# Design review: an antibody Fv against a MazG family protein

Target, a MazG nucleotide pyrophosphohydrolase family protein from Rhizobiaceae: MSTISLRDLAAPECEALLEKLALTLERNADWAATEGDDELEALMRVVGSGILSVAHDLAAADIFLVEDVAARAVSLITTFHVKYPHYPIGPNLH

Starting Fv: VH: EVQLVQSGAEVKKPGESLKISCKGSGYNKIRSGIGWVRQMPGKGLEWMGIINPVWSFITYSPSFQGQVTISADKSITTAYLQWSSLKASDTAMYYCARIFNNPEEVKLHWGQGTLVTVSS VL: DIVMTQTPLSSPVTLGQPASISCRSSQSLVEDKGNTYLYWLQQRPGQPPRLLIYEASKRYSGVPDRFSGSGAGTDFTLKISRVEAEDVGVYYCMQGMEGPPTFGGGTKVEIK

Structure prediction before any mutation:
Amino acid sequence: MSTISLRDLAAPECEALLEKLALTLERNADWAATEGDDELEALMRVVGSGILSVAHDLAAADIFLVEDVAARAVSLITTFHVKYPHYPIGPNLH
Amino acid sequence: EVQLVQSGAEVKKPGESLKISCKGSGYNKIRSGIGWVRQMPGKGLEWMGIINPVWSFITYSPSFQGQVTISADKSITTAYLQWSSLKASDTAMYYCARIFNNPEEVKLHWGQGTLVTVSS
Amino acid sequence: DIVMTQTPLSSPVTLGQPASISCRSSQSLVEDKGNTYLYWLQQRPGQPPRLLIYEASKRYSGVPDRFSGSGAGTDFTLKISRVEAEDVGVYYCMQGMEGPPTFGGGTKVEIK
Repeated sequence: MSTISLRDLAAPECEALLEKLALTLERNADWAATEGDDELEALMRVVGSGILSVAHDLAAADIFLVEDVAARAVSLITTFHVKYPHYPIGPNLH
Repeated sequence: EVQLVQSGAEVKKPGESLKISCKGSGYNKIRSGIGWVRQMPGKGLEWMGIINPVWSFITYSPSFQGQVTISADKSITTAYLQWSSLKASDTAMYYCARIFNNPEEVKLHWGQGTLVTVSS
Repeated sequence: DIVMTQTPLSSPVTLGQPASISCRSSQSLVEDKGNTYLYWLQQRPGQPPRLLIYEASKRYSGVPDRFSGSGAGTDFTLKISRVEAEDVGVYYCMQGMEGPPTFGGGTKVEIK
């Protein structure tokens, strides 16, 4: 499981990171929809919106809980990029 | 104040199923999960697994993966530990526990324990 | 998983004398900012465990000052400066550096 060093972050920084992970999941879900991948779209959207709905409380939560949620989000993002390796990771070209 | 209240002691035979419970109160349930700990007679403490309140994800310790089922109700107010077919070696005290550790504070809360006895 | 090794397994002690319990982890329990994820628990006979020490050396609320913790990295020690009858029980170290948490095998403190 990929390790994110969340223990170095103050609560506002941790919240921002969780929000960034969630927004990435939602962006990737939009892309999966254009590919017709309904299963991966639904999963990434559920996880992304779930994180967004509790990001404030989660940033102040138990460190094992925070790391577990972050690791699962990263795992889904990784799964997406393995499946769609040509999808740009950075800003849109053009 | 935080309370973890467990279901009562159980006496069972090998092959029977069992589901024991742990009801938590007095803390923000979004901020920590409930875990289960086994203590076999005369032995030490063994972490079995924890249920994550966000989406009810369960993380099992490797030696318990596939041996028990951890679950919770939808509000994550009550966590459960469940066996489909008990063995004599399942005889133990079972505790639920709440570990909370972040930079602001550290807390550790325990249920009172549920003694499970499995014998012919 | 991080393996926690405790010694001794049993520590019979005369009332009023010190006790010392060692715990070694298979990996460092100190993160980059210096926080240490080592806990000491006490389990009195017939009771659930309770937290004594967190961050290797900090006493939890209500814990008498005769309990002290020390150590860094992978080697940790719990000391009871003057053992009292109420200190009888089993002591466990526990790591919180990575999930799942893991426990040492326990050290039984008893009056001889």

The site centred on two helical stretches of the target, G50 to A60 and I63 to R72, joined by a turn at A61 and D62. In the starting design, CDR-H1 lay against the first helix, CDR-H2 reached both helices, and CDR-H3 met the turn. The light chain contacted target F64 and a separate loop carrying R7 and D8.

All structures and binding outcomes here were computed predictions, with no experimental measurements behind them. Numbering is sequential along each chain and follows no antibody scheme. Each variant was compared with the template, meaning the best design at that point.

## CDR-L3 and the helices

As for P to L at light-chain position 101, the binder ended up with weaker predicted binding. This CDR-L3 proline had rested against target F64, and the leucine variant could not be placed reliably on the target. Leucine is also hydrophobic, so the proline may have mattered for its compact shape or its restraint of the loop. Proline stayed.

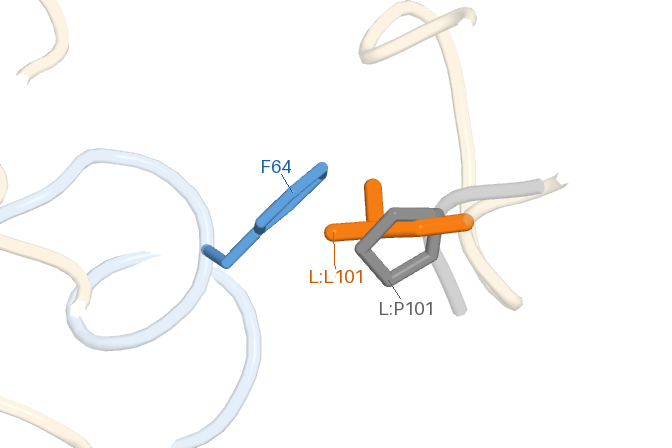
P to L at light-chain position 101 beside target F64, overlaid on the template's pose, with the old side chain gray, the new one orange and target residues blue. In every panel, a dashed line is a polar contact in that particular model; the discussion ignores those that don't recur across predictions.

The variant with N to Y at heavy-chain position 28 and F to D at heavy-chain position 57, assessed against the target, showed a large loss in predicted affinity. Heavy-chain N28 had only grazed target D57, while heavy-chain F57 had lain against target R72. Aspartate might in principle pair with that arginine, but no dependable complex emerged. Losing the aromatic surface was a plausible cause, although the two changes were not separated. Neither was kept.

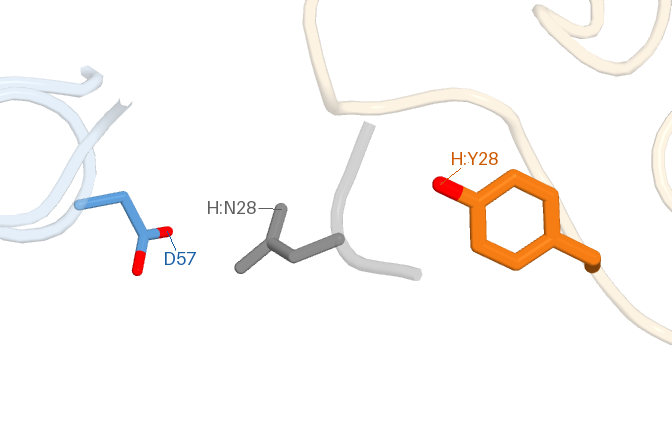
N to Y at heavy-chain position 28 near target D57, overlaid on the template's pose.

## The turn and the N-terminal loop

Owing to S to V at heavy-chain position 32, the modelled complex weakened greatly. The CDR-H1 serine had made only marginal contact with target D62 and L65, and the variant's binding position was uncertain. A branched, nonpolar side chain may have fitted poorly so near the acidic turn. The starting design remained the template.

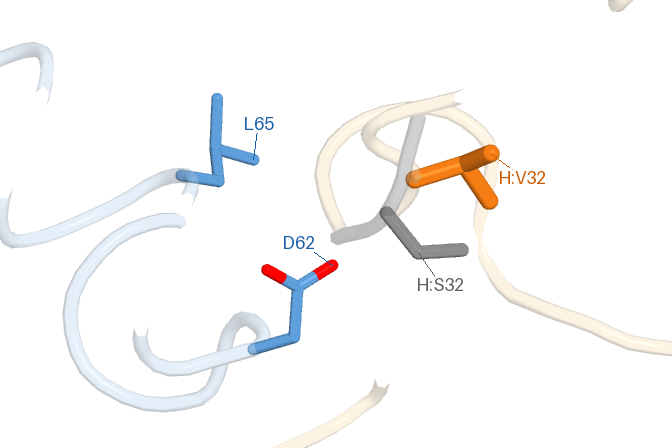
S to V at heavy-chain position 32, with target D62 and L65.

Predicted binding strength for the variant with F to L at heavy-chain position 100 and E to T at light-chain position 31 was higher than for the template. In CDR-H3, leucine sat against target A61 and D62, just as phenylalanine had. In CDR-L1, glutamate had put a negative charge near target D8, whereas threonine hydrogen-bonded to D8 and packed against both R7 and D8. Heavy-chain R31 and N102 also gained hydrogen bonds to the target backbone, at D57 and A61 respectively. Relief of charge repulsion was a reasonable explanation, but neither change was tested alone. Both entered the template.

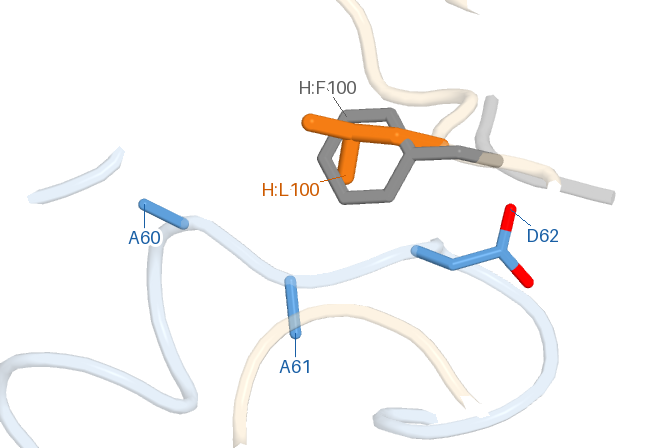
F to L at heavy-chain position 100, with target A60, A61 and D62.

With R to L at heavy-chain position 31, the binder was predicted to hold the target far less tightly. Arginine had engaged target D57 through a salt bridge, packing and a hydrogen bond to its backbone. Leucine preserved the packing against target A60 and A61 and the main-chain bond with D62, but lost all contact with D57. This suggested that the acidic end of the helix suited a long, positive hydrogen-bond donor. Arginine was retained.

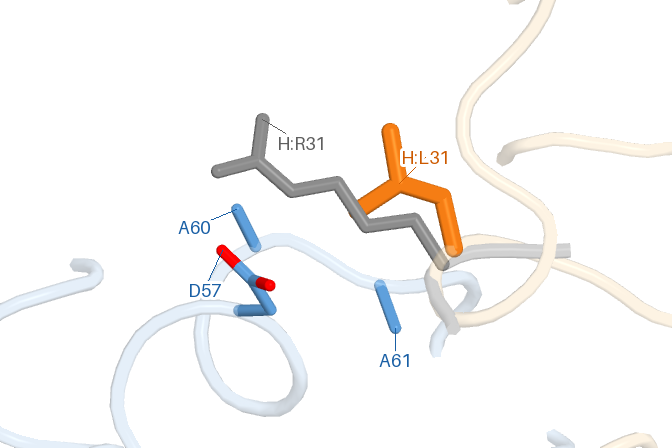
R to L at heavy-chain position 31, with target D57, A60 and A61.

The change from I to L at heavy-chain position 99 was a large loss for predicted binding. This CDR-H3 isoleucine had scarcely reached target D62, and the variant gave no trustworthy pose, so the contacts did not explain the result. Isoleucine's branching close to the backbone may have helped shape the loop. The change was dropped.

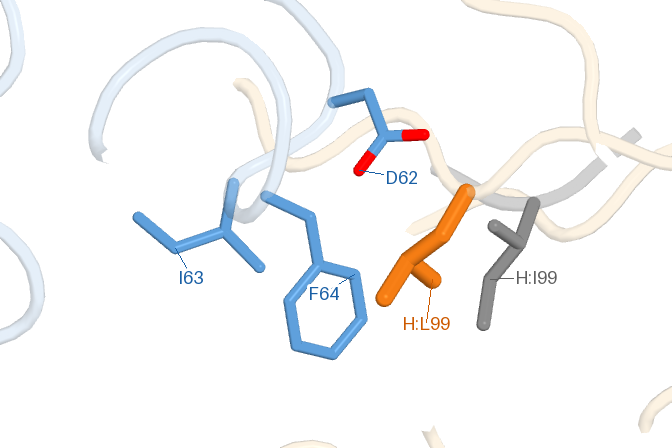
I to L at heavy-chain position 99, with target D62, I63 and F64.

## Along the two helices

As for V to L at heavy-chain position 54, the binder was expected to bind about as well as before. The CDR-H2 valine had touched target V69, while leucine found no consistent partner, which implied that the valine contact contributed little. The template kept valine.

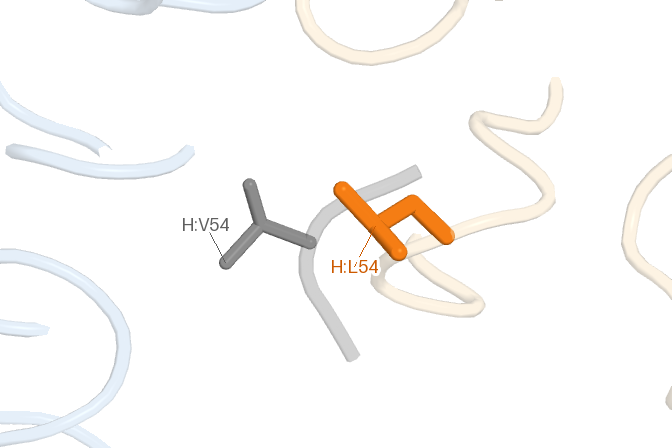
V to L at heavy-chain position 54, with the template overlaid on the variant's pose and no target residue near enough to draw.

The variant with N to M at heavy-chain position 102 showed a loss in computed affinity. The CDR-H3 asparagine had hydrogen-bonded to the backbone of target A60 and A61, where the first helix ended. Methionine, lacking the amide, merely rested against A60. Heavy-chain R31 also lost its salt bridge and hydrogen bond to target D57, bonding to the A60 backbone instead. The exposed backbone there probably favored a polar partner, and asparagine stayed.

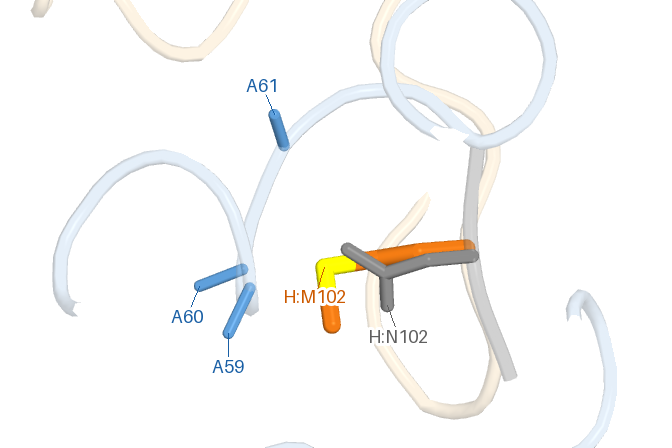
N to M at heavy-chain position 102, with target A59, A60 and A61.

Owing to G to E at light-chain position 99, the complex was predicted to strengthen. The CDR-L3 glycine had hardly met target F64, whereas glutamate packed against it. The new carboxylate lay near target D68, normally an unfavorable pairing, so the added packing presumably outweighed the repulsion. Glutamate was carried forward.

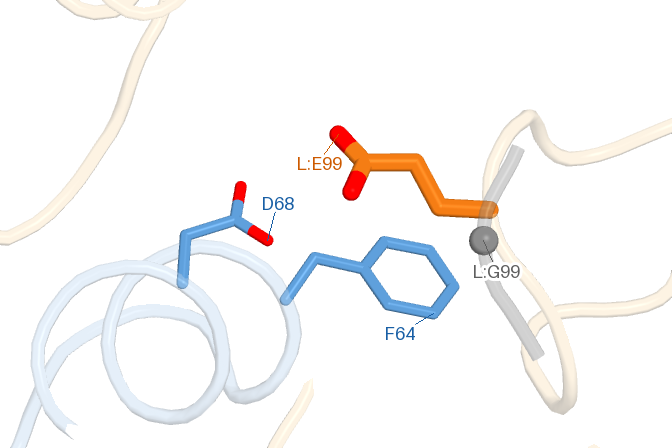
G to E at light-chain position 99, with target F64 and D68.

## CDR-H3 and CDR-L1

Computed binding strength for the variant with N to H at heavy-chain position 102 and Y to M at light-chain position 37 was far lower than for the template. The asparagine had bonded to the backbone of target A60 and A61, and the tyrosine had lain against target R7. No reliable placement was found for the variant. Histidine may have missed the amide's bonding geometry, and methionine offered arginine no aromatic face, but the loss could not be assigned to either. Both were discarded.

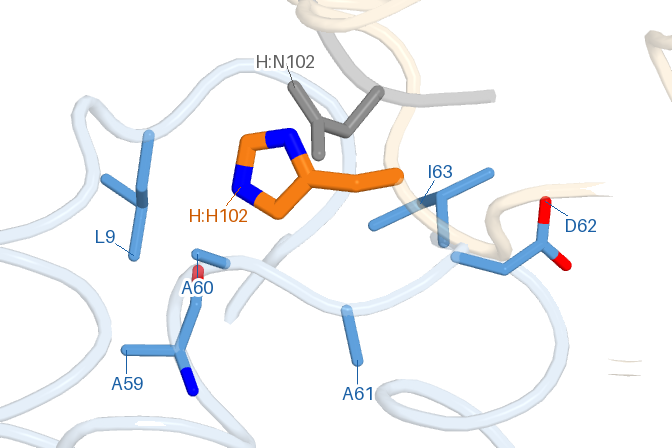
N to H at heavy-chain position 102, overlaid on the template's pose, with target L9 and A59 through I63.

With L to T at heavy-chain position 100, the binder appeared in the model to bind much less tightly. Leucine had covered target A61 and D62, and the threonine variant had no well-defined pose. Since phenylalanine had made the same contacts as leucine, threonine was probably too short or too polar for the role. Leucine remained.

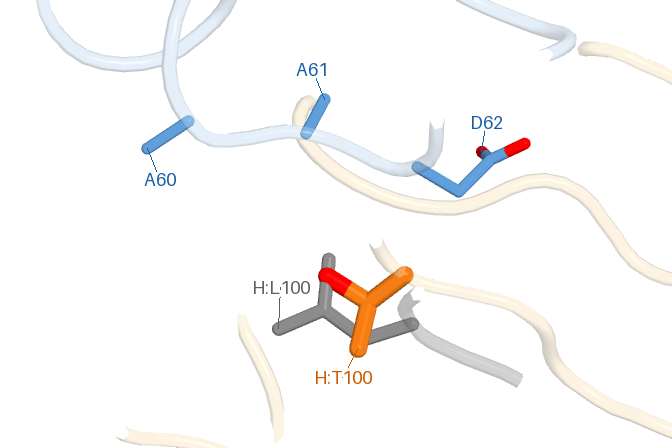
L to T at heavy-chain position 100, with target A60, A61 and D62.

The change from N to Y at heavy-chain position 101 was a loss for predicted binding. Both residues used their main chain to hydrogen-bond with target D62 and the backbone of I63, so the contacts left the difference unexplained. The bulkier ring may have suited the loop less well. The template was unchanged.

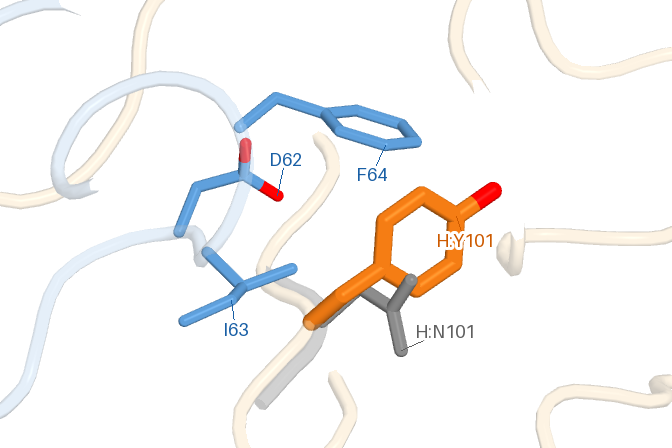
N to Y at heavy-chain position 101, with target D62, I63 and F64.

As for Y to N at light-chain position 37, the binder ended up with far weaker predicted binding. Tyrosine had packed against target R7, and the asparagine variant could not be positioned with confidence. An aromatic ring can offer arginine a broad surface and a cation–π interaction. A need for that ring would fit both this result and the earlier double change containing methionine. Tyrosine was kept.

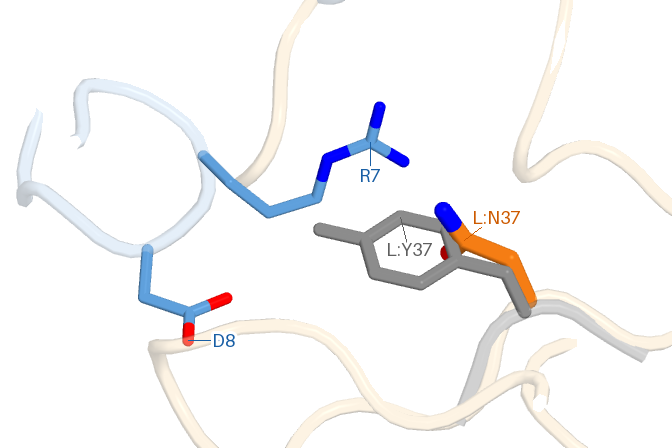
Y to N at light-chain position 37, overlaid on the template's pose, with target R7 and D8.

## CDR-H1 and CDR-H2 on the helical face

The variant with I to P at heavy-chain position 30 and F to Q at heavy-chain position 57 showed a large loss in modelled affinity. Isoleucine had packed against target V54 and D57, while proline made no lasting contact. In this template, phenylalanine spanned target L65, D68, V69 and R72, but glutamine only brushed R72.

Nearby contacts shifted too. Heavy-chain K29 took over the salt bridge to target D57 from heavy-chain R31, whose hydrogen bond moved from the target's D57 backbone to that of A60. Heavy-chain P53 gained contact with target L65. These gains apparently did not offset the packing lost on both helices, though each change's share was unknown. Neither was adopted.

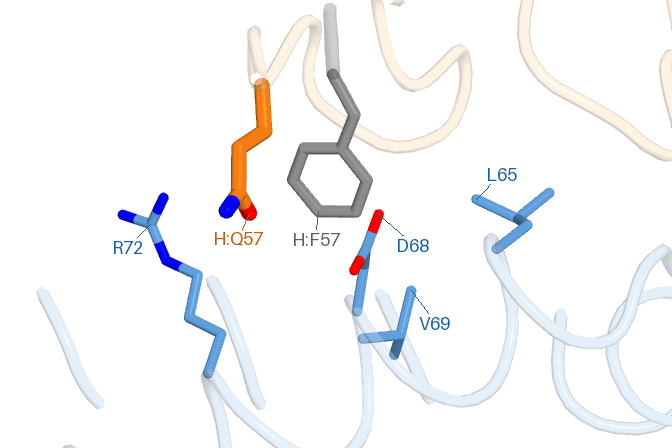
F to Q at heavy-chain position 57, with target L65, D68, V69 and R72.

Owing to V to Y at heavy-chain position 54, the modelled complex strengthened. In this template the valine no longer had a stable target contact, whereas tyrosine reached the target's own V54 on the first helix. Since leucine had made no clear difference, the ring's greater reach was a likely explanation. Tyrosine was carried forward.

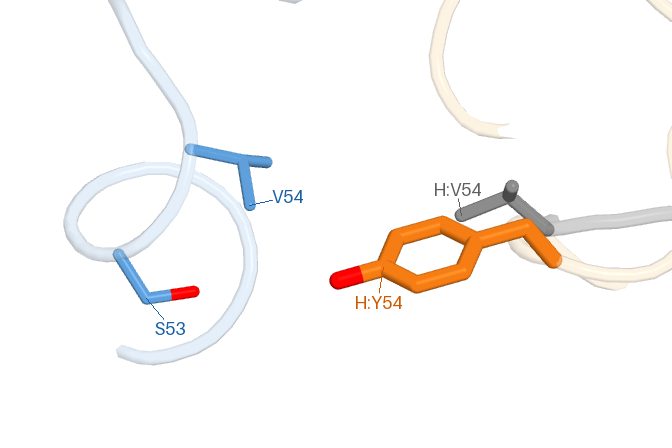
V to Y at heavy-chain position 54, with target S53 and V54.

## The interface as a whole

Best design overall: VH: EVQLVQSGAEVKKPGESLKISCKGSGYNKIRSGIGWVRQMPGKGLEWMGIINPYWSFITYSPSFQGQVTISADKSITTAYLQWSSLKASDTAMYYCARILNNPEEVKLHWGQGTLVTVSS VL: DIVMTQTPLSSPVTLGQPASISCRSSQSLVTDKGNTYLYWLQQRPGQPPRLLIYEASKRYSGVPDRFSGSGAGTDFTLKISRVEAEDVGVYYCMQGMEEPPTFGGGTKVEIK

This design combined V to Y at heavy-chain position 54, F to L at heavy-chain position 100, E to T at light-chain position 31 and G to E at light-chain position 99. It was predicted to bind far better than the starting Fv, and its interface was modelled with confidence.

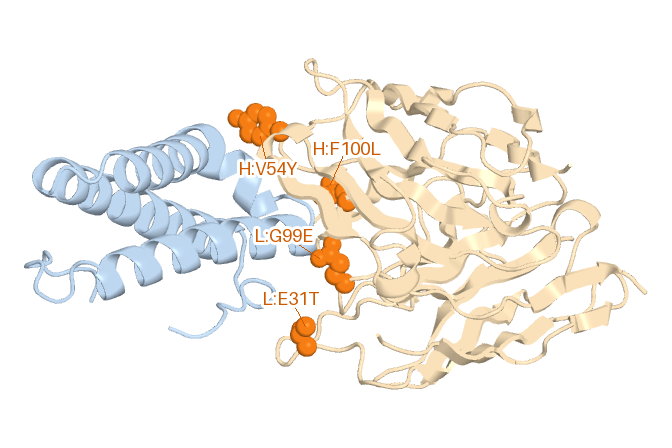
The whole final complex, with the target pale blue, the binder pale orange and side chains that differ from the start shown as orange spheres.

On the helical face, the predictions favored aromatic and hydrophobic coverage. Heavy-chain I30 and Y54 met target V54, and heavy-chain F57 lay along the second helix. Heavy-chain W55 bridged both helices, though it was never varied.

Around the turn, they favored arginine at heavy-chain position 31, a sizeable hydrophobic residue at 100, and asparagines at 101 and 102. In the best design, that arginine packed against target D57 and bonded to the A60 backbone without the salt bridge, so its value probably went beyond charge pairing.

On the light chain, they favored tyrosine at 37 against target R7, with glutamate at 99 and proline at 101 against target F64. A neutral hydrogen-bonding residue at light-chain position 31 appeared to suit target D8, although that evidence came from a paired change.

The predictions argued against replacing the hydrophobic and aromatic contacts with smaller polar residues, or exchanging the polar residues at the turn for hydrophobic ones. They also favored leaving heavy-chain S32 and I99 alone, since modest changes there carried large predicted losses despite little direct contact with the target.